A tryptophan in a loop, lying next to a proline and close to an arginine, is the most distinctive feature of this site. It belongs to the PDZ domain of the PDZ and LIM domain protein Zasp from Drosophila melanogaster. PDZ domains commonly recognize the tail ends of other proteins. The binder studied here is a minibinder of 94 residues. All the structures and binding outcomes that follow are computed; none has been measured.

Target, Zasp PDZ domain: QIKLSRFDAQPWGFRLQGGTDFAQPLLVQKVNAGSLSEQAGLQPGDAVVKINDVDVFNLRHKDAQDIVVRSGNNFVITVQRGG

Starting binder: SRRLFPLTIRLIPGEEEDEKFSPEELLDWMDKNGYQVLGYNKFTVPDGSKGVQFTLTATRDQLRELYRELRRYKRYYRGEPIEEALREIRRLLQ

Modelled complex:
Amino acid sequence: QIKLSRFDAQPWGFRLQGGTDFAQPLLVQKVNAGSLSEQAGLQPGDAVVKINDVDVFNLRHKDAQDIVVRSGNNFVITVQRGG
Amino acid sequence: SRRLFPLTIRLIPGEEEDEKFSPEELLDWMDKNGYQVLGYNKFTVPDGSKGVQFTLTATRDQLRELYRELRRYKRYYRGEPIEEALREIRRLLQ
């Protein structure tokens, strides 16, 4: 579980790939060096399990993005790594 | 404080190609200019063509800049998806 907080809509520094509309698991595609996301411990390849306690298994990419956008400057992302 | 607007852009190749206007070039341009690209997804349409979907958030100033840049891509991509993105940018800027 990784908590992300930012000031004044600054960039989070990550991007996602996947979702049910792309028939692929929702994964962290990139984490920008020096970003808030990197500092919080997010890594490329992390499988996203939840965003703000919403299970992402059945979500389209756009649905997952909408949760992040609607969260404003704070949200929680739960990932599963490696294994 | 800054307001961010969500936007989706789909690029599906047309008849002409130019590597200077590839989806990767647009992604690099957005990264270089400080856009918050939240998603970058490849897909295949039924006729076998490979497209790309960007999902991003942008400020009003960023939307103005993106409108100009995206228009430069129109020659190389199918018109309906890219025109949809351009119309949405205009709507958001009103």
């Amino acid at each position: 579980q990784i908590k992300l907080s930012r000031f004044d809509a600054q960039p989070w520094g990550f991007r996602l790939q996947g979702g049910t509309d792309f028939a692929q698991p929702l994964l962290v595609q990139k984490v920008n060096a020096g970003s808030l996301s990197e500092q919080a411990g997010l890594q490329p390849g992390d499988a996203v399990v939840k965003i703000n306690d919403v299970d992402v298994f059945n979500l389209r990419h756009k649905d997952a993005q909408d949760i992040v956008v609607r969260s404003g400057n704070n949200f929680v992302i739960t990932v599963q790594r490696g294994g | 404080s800054r307001r961010l607007f969500p936007l989706t852009i789909r690029l599906i190749p047309g008849e002409e190609e130019d590597e200077k206007f590839s989806p990767e070039e647009l992604l690099d341009w957005m990264d270089k200019n400080g856009y918050q690209v939240l998603g970058y997804n490849k897909f295949t349409v039924p006729d076998g063509s490979k497209g790309v979907q960007f999902t991003l958030t942008a400020t009003r100033d960023q939307l103005r800049e993106l409108y100009r840049e995206l228009r430069r891509y129109k020659r190389y991509y199918r018109g309906e998806p890219i025109e949809e993105a351009l119309r949405e940018i205009r709507r958001l800027l009103q």

The tryptophan is W12 of the target, the proline is P11 and the arginine is R6. Further along the site come a strand with R15 and L16, the ring of F22, and a helix with H61 and Q65. In the starting model, the binder's second strand does much of the work. Q36 lies against P11 and W12, the backbones of L38 and Y40 pair with that of L16, and N41 reaches F22, G18 and H61. On the binder's first helix, D31 forms a salt bridge with R15. As you read each trial, try to predict its outcome from the swap and the old contacts.

Trial 1 makes the swap S49A in the binder's third strand. S49 has no steady contact with the target. The variant ranks about level with the starting design, so the start remains the best design so far. A49 touches nothing either, and the one change nearby is that N41 no longer rests against the target's Q17. A small side chain replaces another small one away from the contact surface, which probably explains why so little happens.

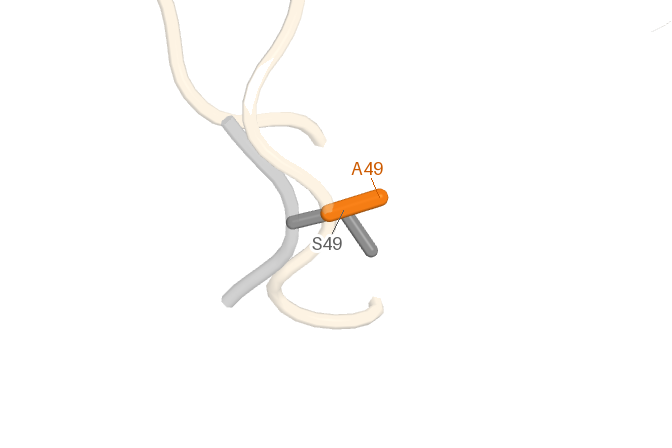
S49A, with the old side chain in gray and the new one in orange; no target residue is close enough to be drawn in blue. Dashes in these pictures mark polar contacts in a single prediction; a bond that most other predictions lack is treated as absent in the text.

Trial 2 makes the swap F43Y on the binder's second strand, where F43 lies against the target's F22. The prediction hardly moves, and the best design so far is unchanged. Y43 still rests against F22. The likely reason is that tyrosine keeps the aromatic ring and adds only a hydroxyl.

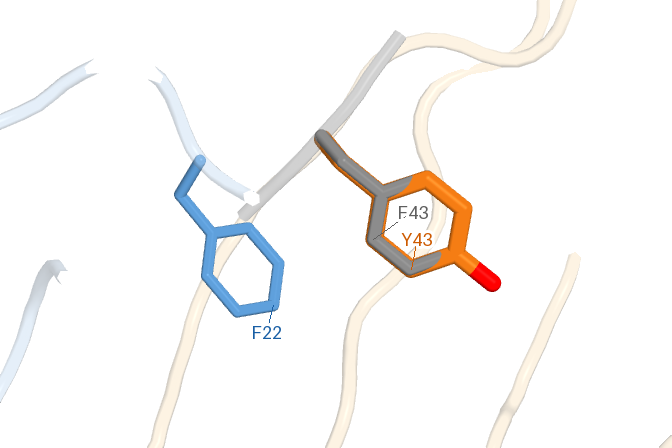
F43Y beside the target's F22.

Trial 3 makes the swap Q36D, also on the second strand. Q36 touches P11 and W12, and its side chain hydrogen-bonds to the backbone of W12. The variant is predicted to bind more tightly than the start and becomes the best design so far, so D36 is carried forward. D36 keeps the contacts with P11 and W12, hydrogen-bonds to the backbones of both W12 and G13, and gains a salt bridge with R6. The new negative charge facing a positive arginine is the probable source of the gain.

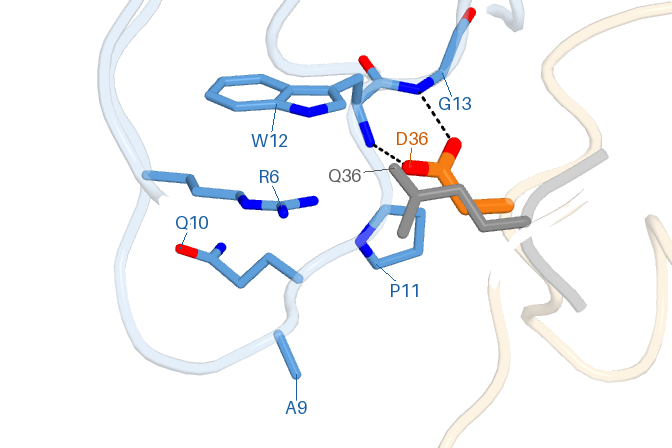
Q36D with the target's R6, A9, Q10, P11, W12 and G13.

Trial 4 makes the swap E19K in a binder loop, at a residue with no steady target contact. It ranks about the same as the best design so far, which stays in place. K19 touches nothing, although F43 again rests against F22. Even a full reversal of charge seems to matter little this far from the target.

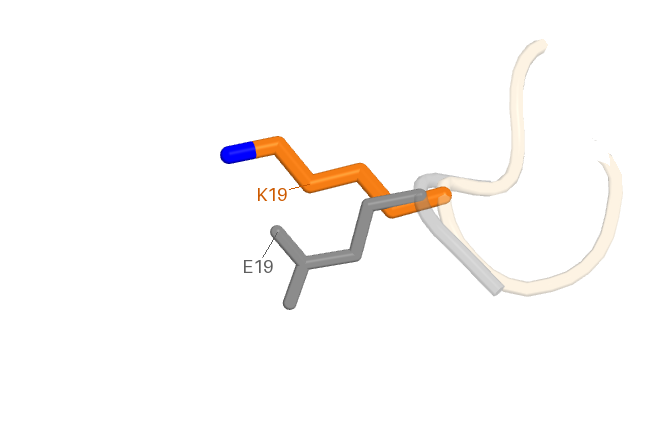
E19K, with no target residue close enough to be drawn.

Trial 5 combines R2K + D36S + N41F. R2, in the loop at the start of the binder, holds D8 through its backbone and a salt bridge. D36 has the contacts just described, and N41 touches F22 and hydrogen-bonds to H61 and the backbone of G18. The trio comes out far behind in the prediction, and the best design so far stands. The model does not settle on a trustworthy placement, so there are no new contacts to interpret, and the loss cannot be divided among the three swaps.

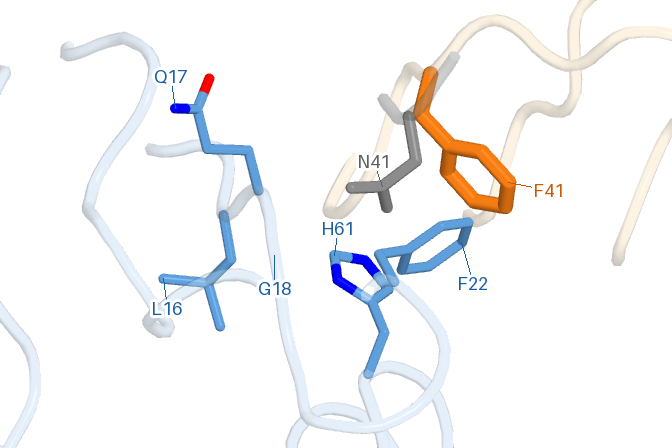
N41F with the target's L16, Q17, G18, F22 and H61.

Trial 6 makes the swap D36S alone. D36 bridges to R6, lies against P11 and W12, and hydrogen-bonds to the backbones of W12 and G13. The variant is predicted to bind far more weakly, and D36 stays. S36 only grazes P11; the other contacts at this position are gone. Serine is shorter and carries no charge, which fits the loss.

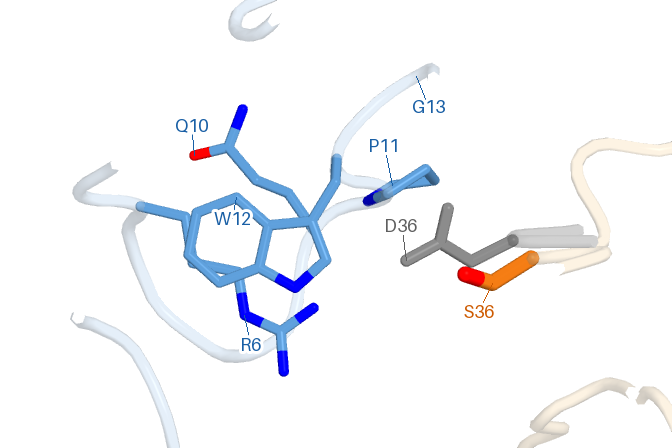
D36S with the target's R6, Q10, P11, W12 and G13.

Trial 7 combines R2Y + P6Y + D36F. R2 holds D8, P6 on the first strand grazes Q65, and D36 makes its contacts with R6, P11, W12 and G13. The variant comes out behind the best design so far, which is kept. Y2 loses D8, while Y6 gains contact with K62 and V69. F36 still touches P11 but no longer W12, and it cannot form a salt bridge with R6. That missing charge is a plausible cause, though the three swaps were never separated.

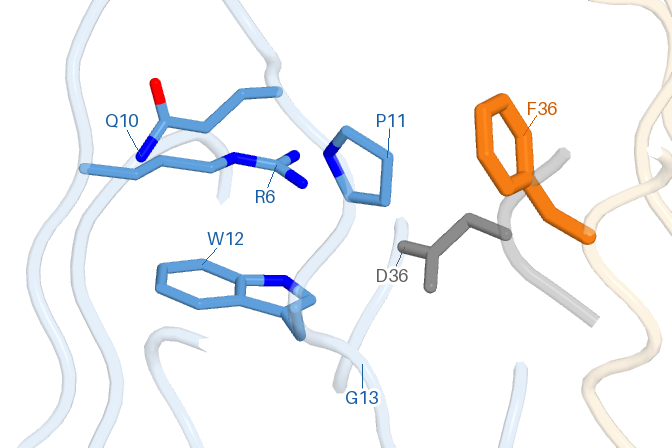
D36F with the target's R6, Q10, P11, W12 and G13.

Trial 8 combines D36Q + K42E + Y77F. D36 is the residue that bridges to R6, K42 on the second strand grazes F22, and Y77 in a loop touches nothing steadily. The trio is predicted to bind more weakly, and the best design so far does not change. Q36 hydrogen-bonds to R6 and to the backbone of A9 and still meets P11, but the salt bridge and the contact with W12 are gone. Glutamine is polar but neutral, so it probably makes a weaker partner for R6, although K42E may also contribute.

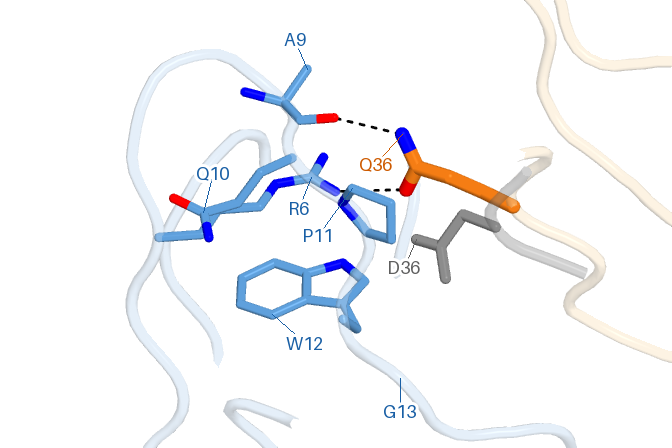
D36Q with the target's R6, A9, Q10, P11, W12 and G13.

Trial 9 makes the swap E88A on the third helix, at a residue with no steady target contact. It ranks about level with the best design so far and is not carried forward. A88 touches nothing, while N41 regains Q17 and F43 regains F22. Distance from the target probably explains the small effect.

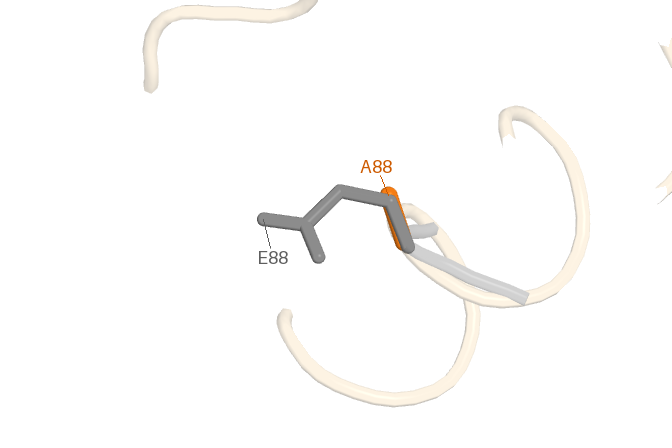
E88A, with no target residue close enough to be drawn.

Trial 10 makes the swap D61T on the second helix, where D61 has no steady target contact. The prediction barely separates it from the best design so far, which is kept. T61 makes no contact either, and F43 again meets F22. As with E88A, a position facing away from the target seems free to change.

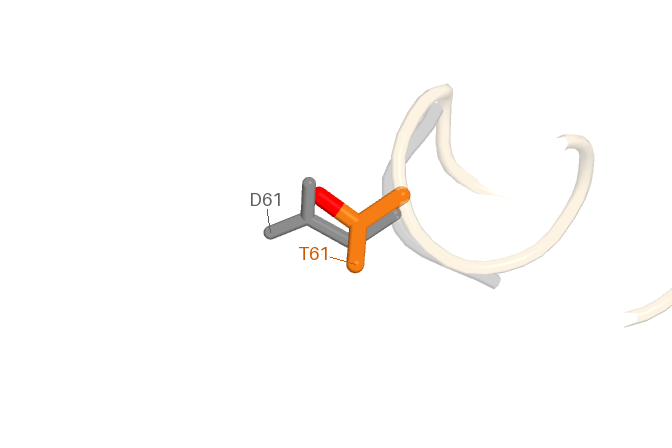
D61T, with no target residue close enough to be drawn.

Trial 11 combines R2H + N41E + L56Q. R2 holds D8, N41 bonds to H61 and the backbone of G18 and touches F22, and L56 on the third strand grazes Q65. The variant is predicted to bind far more weakly, so nothing is carried forward. H2 still hydrogen-bonds to D8. E41 keeps the bond to the G18 backbone and lies against Q17, F22 and H61, but its hydrogen bond to H61 is gone, as is the backbone pairing of Y40 with L16. So many contacts survive that they do not fully explain the size of the drop.

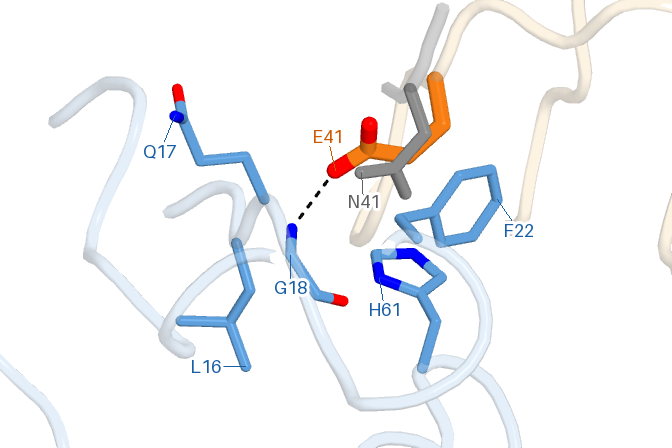
N41E with the target's L16, Q17, G18, F22 and H61.

Trial 12 combines S1Q + D36M + Q53L. S1 grazes D8, D36 makes its bridge to R6 and its contacts around W12, and Q53 on the third strand grazes F22. The variant falls far behind in the prediction, and the best design so far remains. No reliable placement emerges, so the new contacts are unknown. Methionine has no charge to offer R6, which may be part of the trouble.

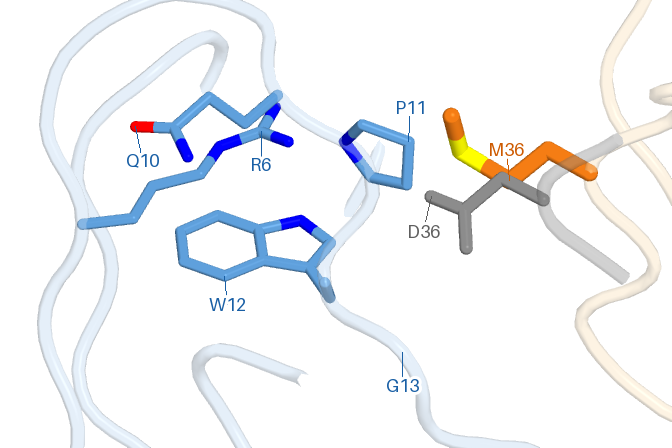
D36M with the target's R6, Q10, P11, W12 and G13.

Trial 13 combines G14K + D18K + E88A. The first two lie in a binder loop and the third on the third helix, and none has a steady target contact. The trio is predicted to bind more tightly and becomes the best design so far, so all three swaps are carried forward alongside D36. The new side chains touch nothing themselves. Elsewhere, D31 now bridges to K30 as well as R15, and P6 meets V69, while R2 loses its salt bridge with D8. These mixed shifts do not clearly explain the gain. E88A alone made little difference, so the lysines may matter, but they were not tested apart.

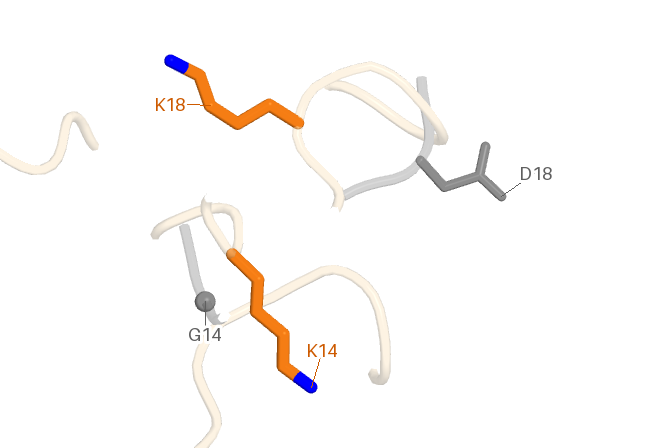
G14K and D18K, with no target residue close enough to be drawn.

Trial 14 combines D31N + D36Y + Y40Q. D31 bridges to R15 and K30, D36 bridges to R6, and Y40 lies against R15 and Q29 while its backbone bonds to L16 and Q29. The variant is predicted to bind far more weakly than the best design so far, which is retained. The model again gives no dependable placement. Two negative charges that face positive target residues are removed at once, a likely handicap, but the share of each swap is unknown.

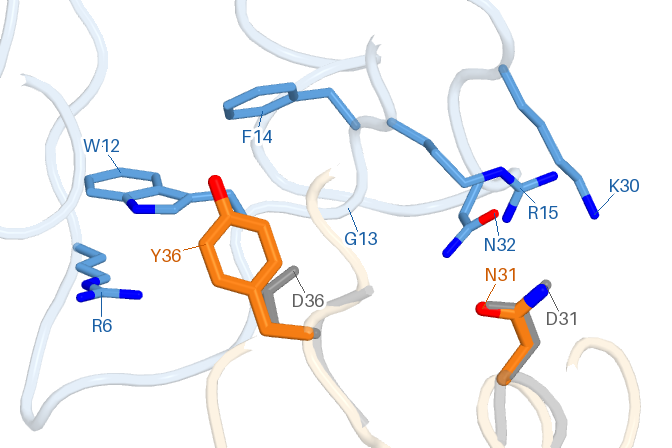
D36Y and D31N, with the variant laid onto the earlier design's pose, near the target's R6, W12, G13, F14, R15, K30 and N32.

Trial 15 combines D36S + V37A + Y40F, three swaps on the second strand. D36 has its usual contacts, V37 rests against R15, and Y40 touches R15 and Q29. The result is far behind in the prediction, and the best design so far holds. S36 keeps only a hydrogen bond to R6, and A37 loses R15 but gains a backbone bond to Q65. F40 keeps every contact Y40 had. Since D36S was costly alone in an earlier background, it is the likeliest main cause, though V37A may add to it.

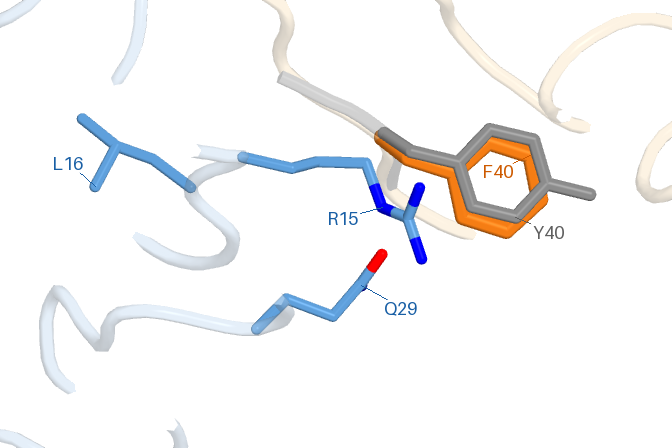
Y40F with the target's R15, L16 and Q29.

Trial 16 makes the swap N41F alone. N41 lies against Q17, F22 and H61, and its side chain hydrogen-bonds to H61 and the backbone of G18. The variant is predicted to bind far more weakly, and the best design so far is unchanged. F41 still touches F22 and H61, but both hydrogen bonds disappear, as does the backbone pairing of Y40 with L16. Phenylalanine's side chain has no polar group to replace those bonds, which probably accounts for much of the loss.

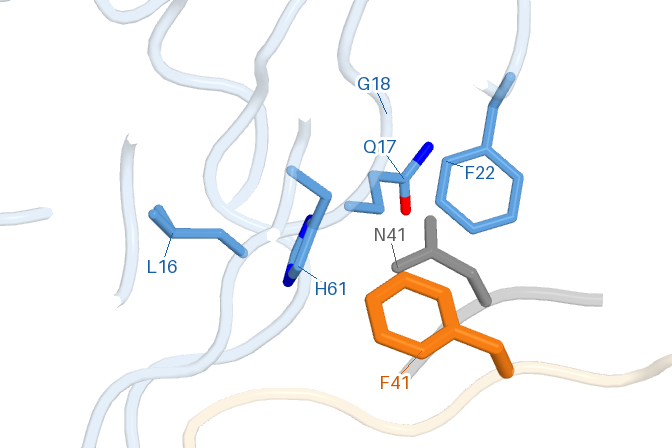
N41F with the target's L16, Q17, G18, F22 and H61.

The overall best is therefore the design from trial 13, which carries Q36D + G14K + D18K + E88A. It is predicted to bind far more tightly than the starting design.

Final binder: SRRLFPLTIRLIPKEEEKEKFSPEELLDWMDKNGYDVLGYNKFTVPDGSKGVQFTLTATRDQLRELYRELRRYKRYYRGEPIEEALRAIRRLLQ

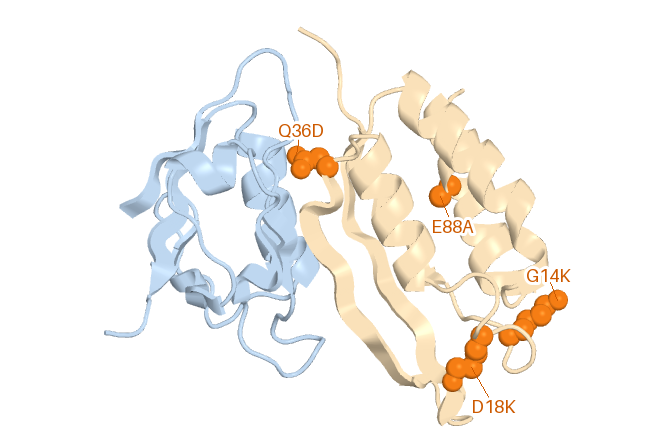
The whole final complex, with the target in pale blue, the binder in pale orange, and the side chains that differ from the start as orange spheres.

What does this target want from a binder? The predictions favor an acidic side chain at position 36, where aspartate can pair with R6 and stay close to P11 and W12. Glutamine was the weaker choice in the starting design, and serine alone was far worse. Phenylalanine, methionine and tyrosine also fell behind, but only alongside other swaps. Position 41 favors asparagine, which can bond to H61 and the G18 backbone beside F22. Phenylalanine loses those bonds, and glutamate did poorly in company, so a polar group alone may not be enough.

Other lessons are less certain. D31 suits the positive pair R15 and K30, but its loss was tested only in a group. Y40 supports the strand pairing with L16, and phenylalanine there preserves the contacts, though its own effect was never isolated. Near F22, position 43 accepts either phenylalanine or tyrosine. L4, L27 and L38 supply greasy contacts with A9, R15 and F14, but were never swapped. Positions 19, 49, 61 and 88 tolerate change, and lysines at 14 and 18 may help for reasons the contacts do not show. Above all, the predictions advise against giving up the negative charge facing R6 or putting a purely greasy side chain at position 41.